Client: My target is the flagellar assembly factor FliW, from unclassified Spirochaetota. Its surface mixes greasy side chains with charges and exposed backbone, so a binder has to cover nonpolar patches without stranding polar groups.

The target sequence is: MVQIAMTNVETKAYGFVDVPESRILTFVKPILGFEDLEKFAIIDVRGLPGFYWLQSLENKNLAIIVSRPNKLLDQEYIIQIDNQESIFREMKLISRENLTCYLMVNVPQDPKQMTLNLMGPILVNSATLLAAQAISTKYTETKFPVFGIHNDDK

The starting minibinder, 67 residues long, is: MKKKSLKEKKKEIRKNNKEQAELSQSGPSKNGLAKFDRMRREAAKKGEKLIKFDELFDVEDFEDEDE

Predicted structure:
Amino acid sequence: MVQIAMTNVETKAYGFVDVPESRILTFVKPILGFEDLEKFAIIDVRGLPGFYWLQSLENKNLAIIVSRPNKLLDQEYIIQIDNQESIFREMKLISRENLTCYLMVNVPQDPKQMTLNLMGPILVNSATLLAAQAISTKYTETKFPVFGIHNDDK
Amino acid sequence: MKKKSLKEKKKEIRKNNKEQAELSQSGPSKNGLAKFDRMRREAAKKGEKLIKFDELFDVEDFEDEDE
């Protein structure tokens, strides 16, 4: 019987949850504004496929919703980031096949106002579980509308 | 206005991260996310995505090496 190494994580949404170590990320480039926080768990949002909690292991009250861009966008999200060679080296990324991308989702009270942070992608090396928040050199929007509703008259 | 330095990009991302952390504490319930998922499924039935990403890219975007 193969034992799966688990960590008991106190989560904001669900209380204590056992999380496989394969879902625990170590940030080599921190989430900006939370530079003290290194360890995060990827936890499925219950009942909503394609969305995840990025839950801090070090601050139980901090969890941010992320999603895979290919789930939401009609075209491929291009990973083109500042300082790319250094970041990929710190993540120990050998093959781009192991590069996973998440985008933070801004989910306000009105879900029609949902936005994606295209400029600050969360990158993960699936082989090493090392992660980084990077800075896009291609996209400039931190609040790109998920729904095609963009009202210039506010 | 439009010429964002790396420092300005970091500041903008940091601000967005903190806003998202606050929204996750008091943001929409699972009902709001379920409504989003229903809207996405209905768009998919019409062969559409909710986000039309092509308007961010100029198809004539060429940084060609003239050589």
């Amino acid at each position: 019987m193969v034992q799966i190494a688990m960590t008991n994580v106190e989560t904001k949404a669900y209380g204590f949850v056992d999380v496989p170590e394969s879902r625990i990320l170590t940030f080599v480039k921190p989430i900006l504004g939370f530079e003290d926080l290194e360890k995060f768990a990827i936890i499925d949002v219950r009942g909503l496929p394609g969305f995840y909690w990025l839950q801090s292991l070090e601050n139980k009250n901090l969890a941010i919703i992320v999603s895979r861009p290919n789930k939401l966008l009609d075209q491929e999200y291009i990973i083109q980031i500042d300082n790319q060679e250094s970041i990929f080296r710190e993540m120990k990324l050998i093959s781009r096949e192991n590069l996973t991308c998440y985008l933070m989702v801004n989910v306000p009270q009105d879900p029609k106002q949902m936005t994606l942070n295209l400029m600050g992608p969360i990158l993960v090396n699936s082989a090493t579980l090392l992660a980084a928040q990077a800075i896009s050199t291609k996209y400039t929007e931190t609040k790109f509308p998920v729904f095609g509703i963009h009202n210039d008259d506010k | 206005m439009k010429k964002k330095s790396l420092k300005e990009k970091k500041k903008e991302i940091r601000k967005n991260n903190k806003e998202q952390a606050e929204l996750s504490q008091s943001g929409p319930s699972k009902n709001g996310l379920a409504k989003f998922d229903r809207m996405r499924r209905e768009a998919a039935k019409k062969g559409e995505k909710l986000i039309k990403f092509d308007e961010l890219f100029d198809v004539e975007d060429f940084e060609d090496e003239d050589e």

Consultant: All the structures and binding effects we discuss are computed, not measured. Each mutant is compared with the running best.

Client: Can you tell me whether F36L improves or worsens binding?

Consultant: Neither; it is predicted to be neutral. In binder helix 2, F36 lies against target F51, M114, V146 and F147. Leucine keeps M114 and meets target L48 and P111 instead of the others, perhaps an even hydrophobic trade. F36 stays.

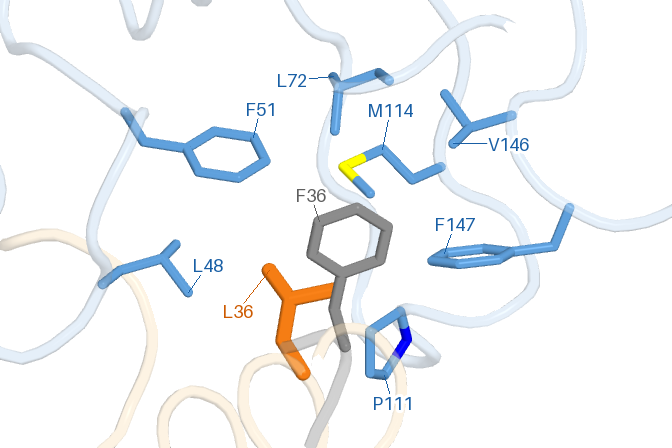
F36L near target L48, F51 and M114, with the old side chain gray, the new one orange and target residues blue. Here and below, any dashes link polar atoms that lie close in one sampled model; the description keeps to bonds found in a majority of the models.

Client: Does the P28T mutant lose affinity?

Consultant: No, it gains predicted affinity and becomes the running best. This helix 2 position shifts from target V107 and P108 to P108 and Q109. Binder S29 gains a hydrogen bond to the backbone of target V107, and binder L33 reaches target F51 and I65. Removing the rigid proline ring may let the helix settle better.

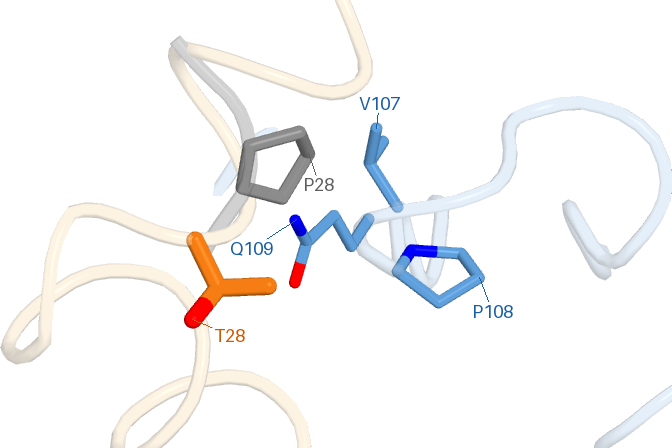
P28T beside target V107, P108 and Q109.

Client: Does I13A weaken or strengthen binding?

Consultant: It weakens modelled binding. I13, in helix 1, nestles among target L32, M119, G120 and I135. Alanine hardly reaches them, probably leaving this hydrophobic patch underfilled, so isoleucine stays.

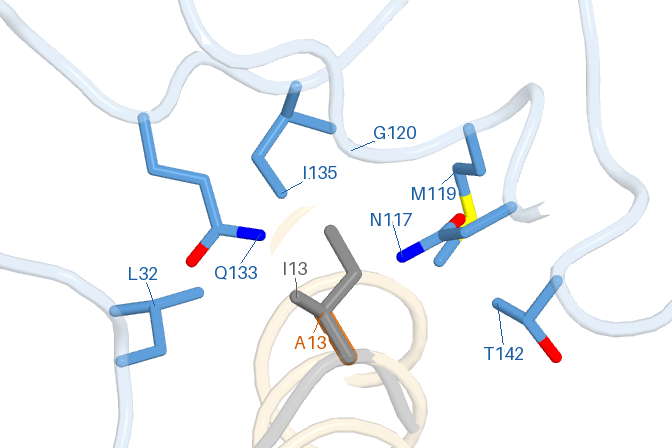
I13A among target L32, M119, G120 and I135.

Client: Estimate whether N16Q improves, impairs or maintains binding.

Consultant: It is expected to maintain it. The longer amide in helix 1 keeps target T142 and adds K143, with no evident benefit, so it is not adopted.

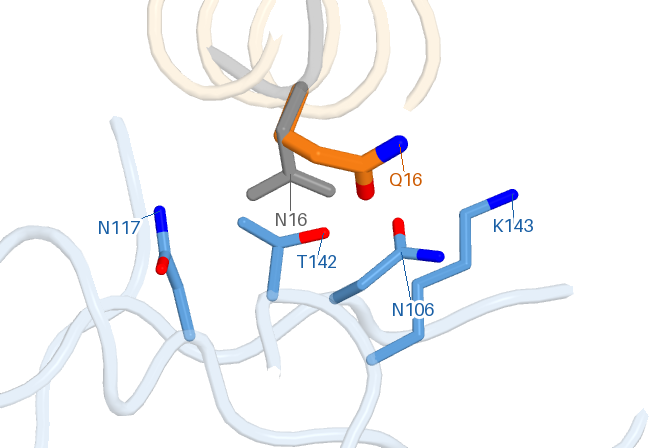
N16Q near target T142 and K143.

Client: Good or bad for binding: E12N?

Consultant: Neither, by prediction. E12, in helix 1, rests on target M119 and T142 and hydrogen-bonds to the latter. Asparagine only grazes both, suggesting that the bond and charge are dispensable. The running best is unchanged.

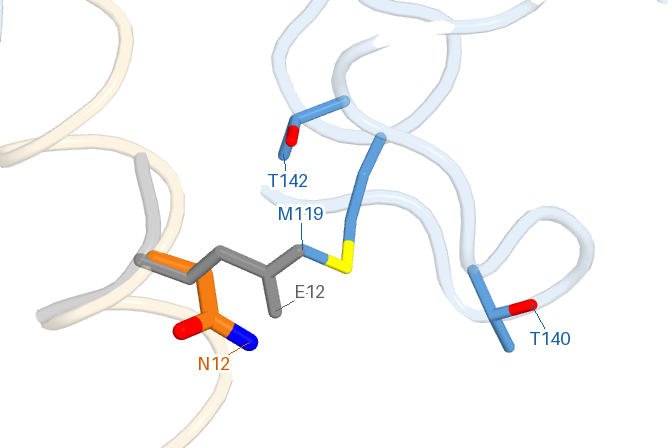
E12N beside target M119 and T142.

Client: Does E12V improve or worsen binding?

Consultant: Neither; it looks neutral in the model. Valine retains contact with target M119 and T142 without the hydrogen bond, another hint that this position is tolerant. E12 remains.

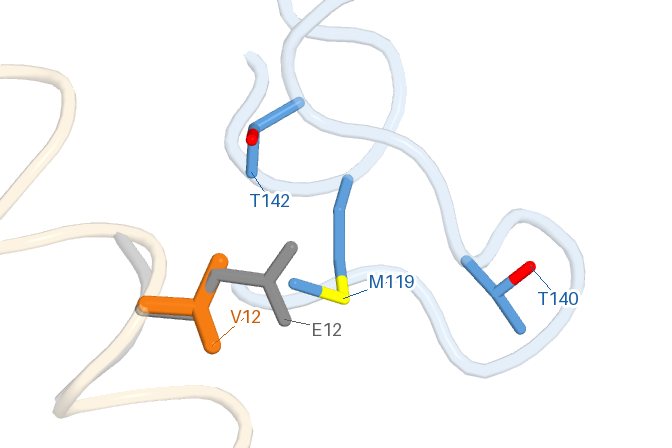
E12V beside target M119 and T142.

Client: Does the G32P mutant lose affinity?

Consultant: Yes, predicted affinity is lost, and glycine stays. G32, in helix 2, only skims the target's V107 to P111 loop. Proline presses against P108 and Q109 there, while binder T28 loses target P108 and binder Q20 loses target M104. Lacking a backbone NH, proline may distort the helix and displace its neighbors.

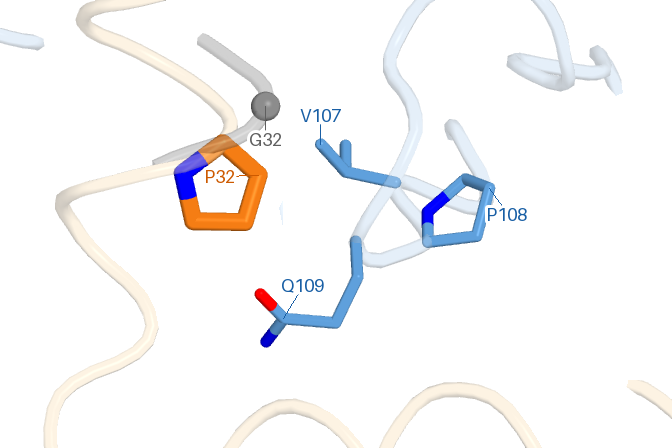
G32P near target V107, P108 and Q109.

Client: Does K18Q weaken or strengthen binding?

Consultant: Neither; computed binding is steady. K18, in helix 1, touches target G33 and hydrogen-bonds to its backbone, whereas glutamine merely brushes target G33 and F34. That bond seems to matter little, though K18 is retained.

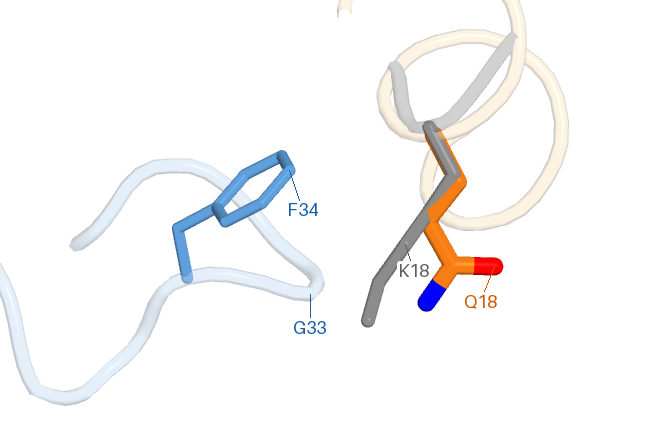
K18Q beside target G33 and F34.

Client: Would you estimate that K35L improves, impairs or maintains binding?

Consultant: It likely maintains it, going by the prediction. Either side chain leans from helix 2 onto target P111, so lysine's hydrocarbon stem presumably already does what leucine can. K35 stays.

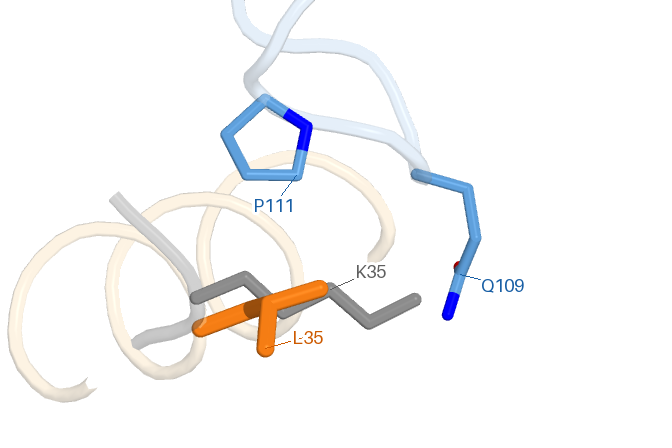
K35L near target Q109 and P111.

Client: Is E55M good or bad for binding?

Consultant: Neither good nor bad, as modelled. In the binder's tail loop, glutamate scarcely meets target F144, while methionine lies against target L73. A contact from a possibly mobile tail may be worth little, and the mutation is dropped.

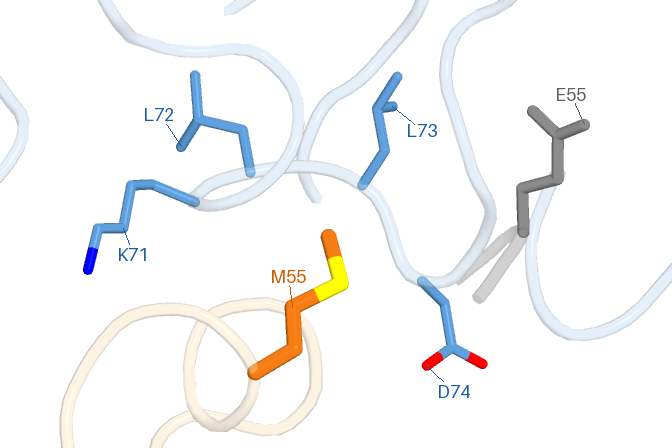
E55M near target L73 and D74, with the old binder laid onto the new pose.

Client: Can you tell me whether M39L improves or worsens binding?

Consultant: Neither; the prediction is neutral. M39, in helix 2, contacts target P111, K112 and F147, and leucine keeps only a faint touch on the first two. Binder F53 meanwhile picks up target F51, which might compensate. M39 remains.

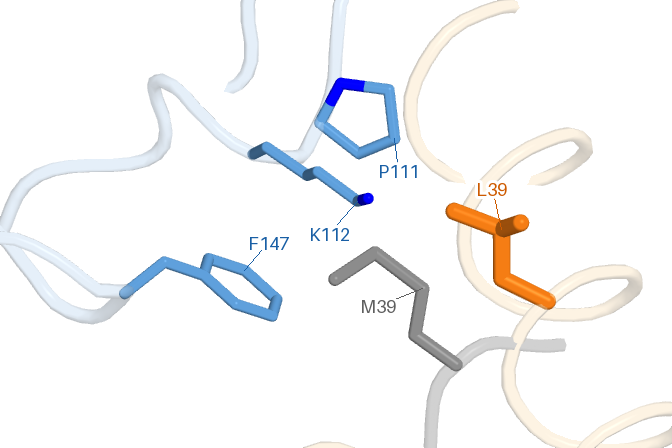
M39L near target P111, K112 and F147.

Client: Does the F53G mutant lose affinity?

Consultant: No, its computed affinity rises, making it the running best. The tail gives up ring contacts with target L73 and F144, and glycine only brushes target N70, K71 and D74. Elsewhere, binder K30 gains a hydrogen bond to the backbone of target A13. These contacts don't clearly explain the gain; glycine's flexibility may let the tail lie more comfortably.

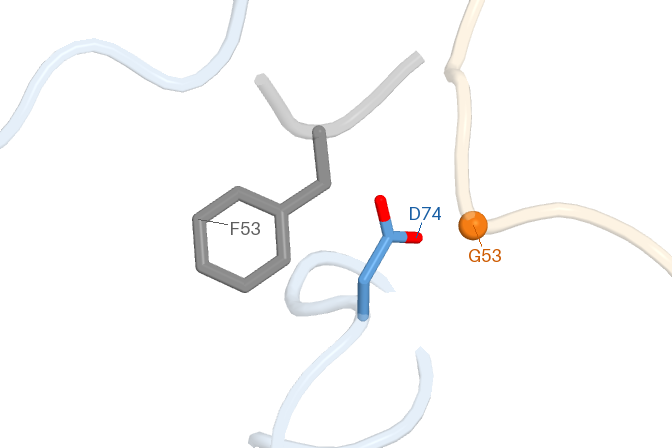
F53G near target D74, with the old binder laid onto the new pose.

Client: On this background, does N16Q weaken or strengthen binding?

Consultant: Neither; predicted binding holds steady. Glutamine again adds target K143 to the existing T142 contact, and is not carried forward.

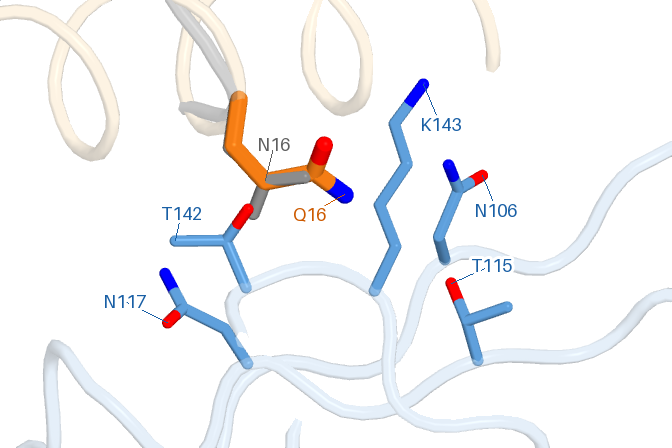
N16Q near target N117, T142 and K143.

Client: Estimate whether A21S improves, impairs or maintains binding.

Consultant: It is expected to maintain it. Both small side chains sit against target F34 from helix 1, and serine's hydroxyl finds no hydrogen-bond partner on the target. Alanine stays.

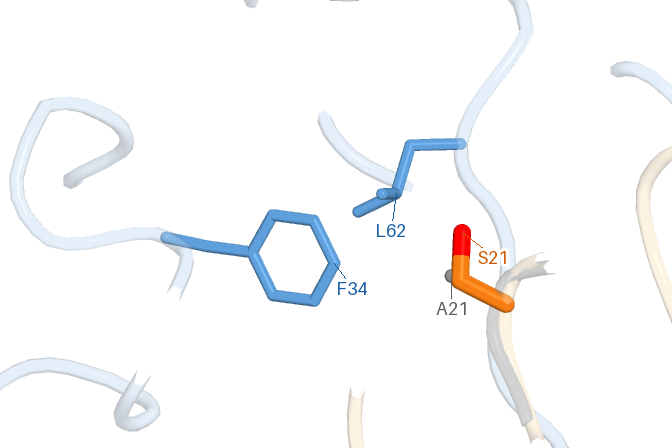
A21S beside target F34 and L62.

Client: Good or bad for binding: S29F?

Consultant: Bad, according to the prediction. The ring reaches from helix 2 to target W53, I65 and V107, but serine's hydrogen bond to the V107 backbone disappears. Binder Q20 also loses target I64, M104 and a hydrogen bond to the V105 backbone. The bulk probably disrupts more than it adds, so S29 is kept.

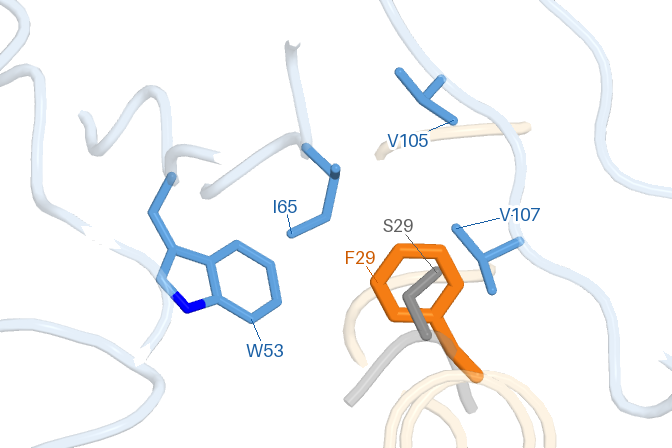
S29F among target W53, I65 and V107.

Client: Does K52N improve or worsen binding?

Consultant: Neither, as computed. Both residues at this tail position touch target D74, suggesting that lysine's charge earns little beside that acid. K52 remains.

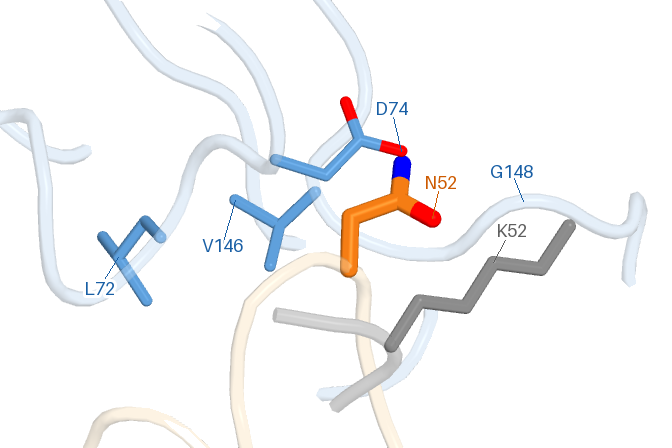
K52N near target L72 and D74.

Client: Does the I51Y mutant lose affinity?

Consultant: No, it is predicted to gain affinity, and becomes the running best. In the tail, isoleucine contacts target L72 and F147. Tyrosine keeps L72, trades F147 for target P49 and F51, and hydrogen-bonds to the P49 backbone. Binder K52 also gains a bond to the backbone of target L73. A ring tipped with a hydroxyl plausibly suits this greasy patch edged by backbone.

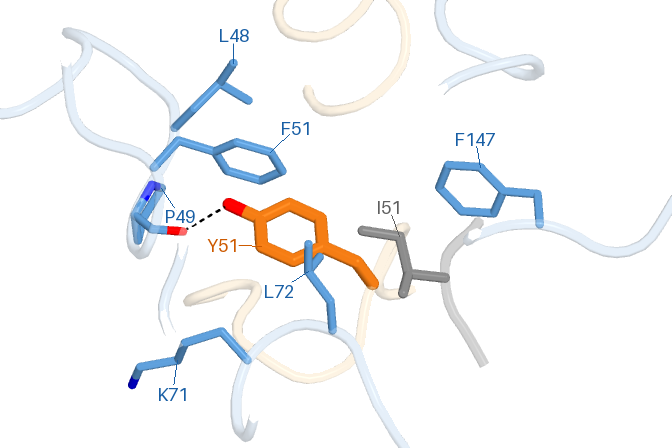
I51Y among target P49, F51, L72 and F147.

Client: With that tyrosine present, does N16Q weaken or strengthen binding?

Consultant: Neither; modelled binding is level. Binder N16 now touches target T142 and hydrogen-bonds to K143. Glutamine contacts both without the bond, and asparagine stays.

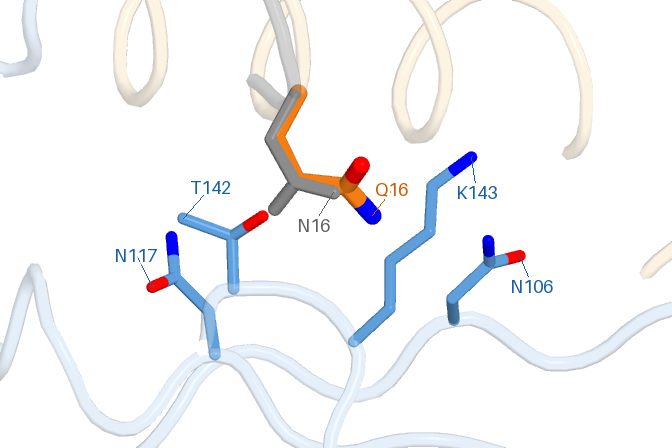
N16Q near target N106, T142 and K143.

Client: Would Q20N improve, impair or maintain binding?

Consultant: It is predicted to maintain it. Q20, in helix 1, lies on target M104 and N106. The shorter amide loses M104 but hydrogen-bonds to N106, while binder N16 swaps its bond to target K143 for bonds to N117 and the T142 backbone. The changes may cancel, and Q20 is retained.

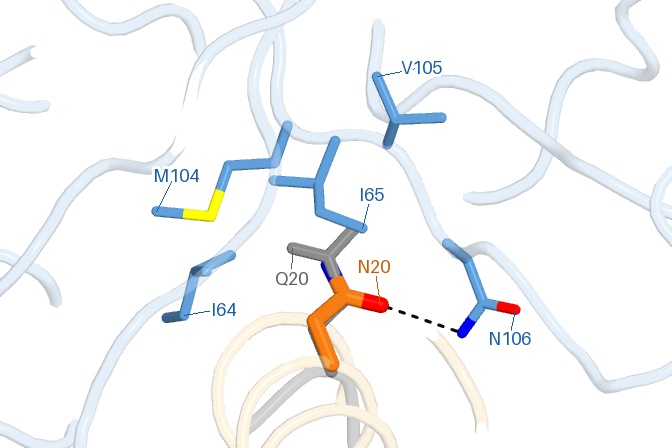
Q20N near target M104, V105 and N106.

Client: Which design is best overall?

Consultant: P28T/F53G/I51Y, which is predicted to bind far better than the start and has a confidently modelled interface.

Its sequence is: MKKKSLKEKKKEIRKNNKEQAELSQSGTSKNGLAKFDRMRREAAKKGEKLYKGDELFDVEDFEDEDE

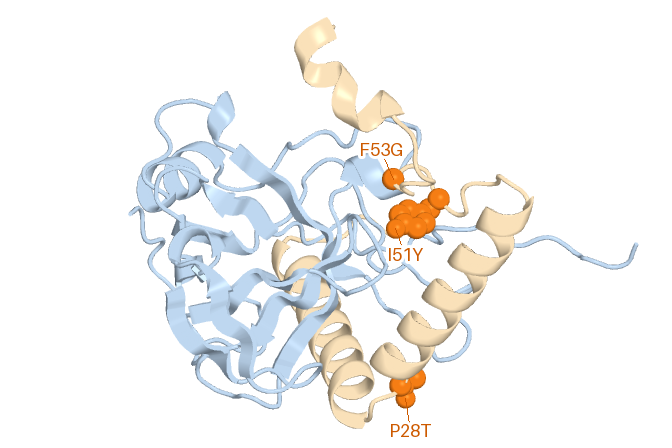
The final complex, target pale blue and binder pale orange, with the P28T/F53G/I51Y changes as orange spheres.

Client: What does this target want from a binder?

Consultant: In helix 1, the predictions favor a substantial hydrophobic side chain at binder position 13, against target L32, M119 and I135. Around it, binder R14 and E19 form salt bridges with target E35 and K143, and binder N17 hydrogen-bonds to target Q133, though these are untested by mutation.

In helix 2, they favor threonine over proline at 28, serine at 29 to bond with the target backbone, and glycine at 32. Binder L33 and F36 cover the nonpolar surface around target L48, with leucine also tolerated at 36. In the tail, they favor tyrosine at 51 for packing plus a hydrogen bond, and glycine at 53, whose backbone bonds to that of target K71 in the final model.

The substitutions at binder positions 12, 16, 18, 20, 21, 35, 39, 52 and 55 make little predicted difference. What the predictions disfavor is trimming 13 to alanine, placing proline at 32, or replacing the small polar side chain at 29 with a bulky ring.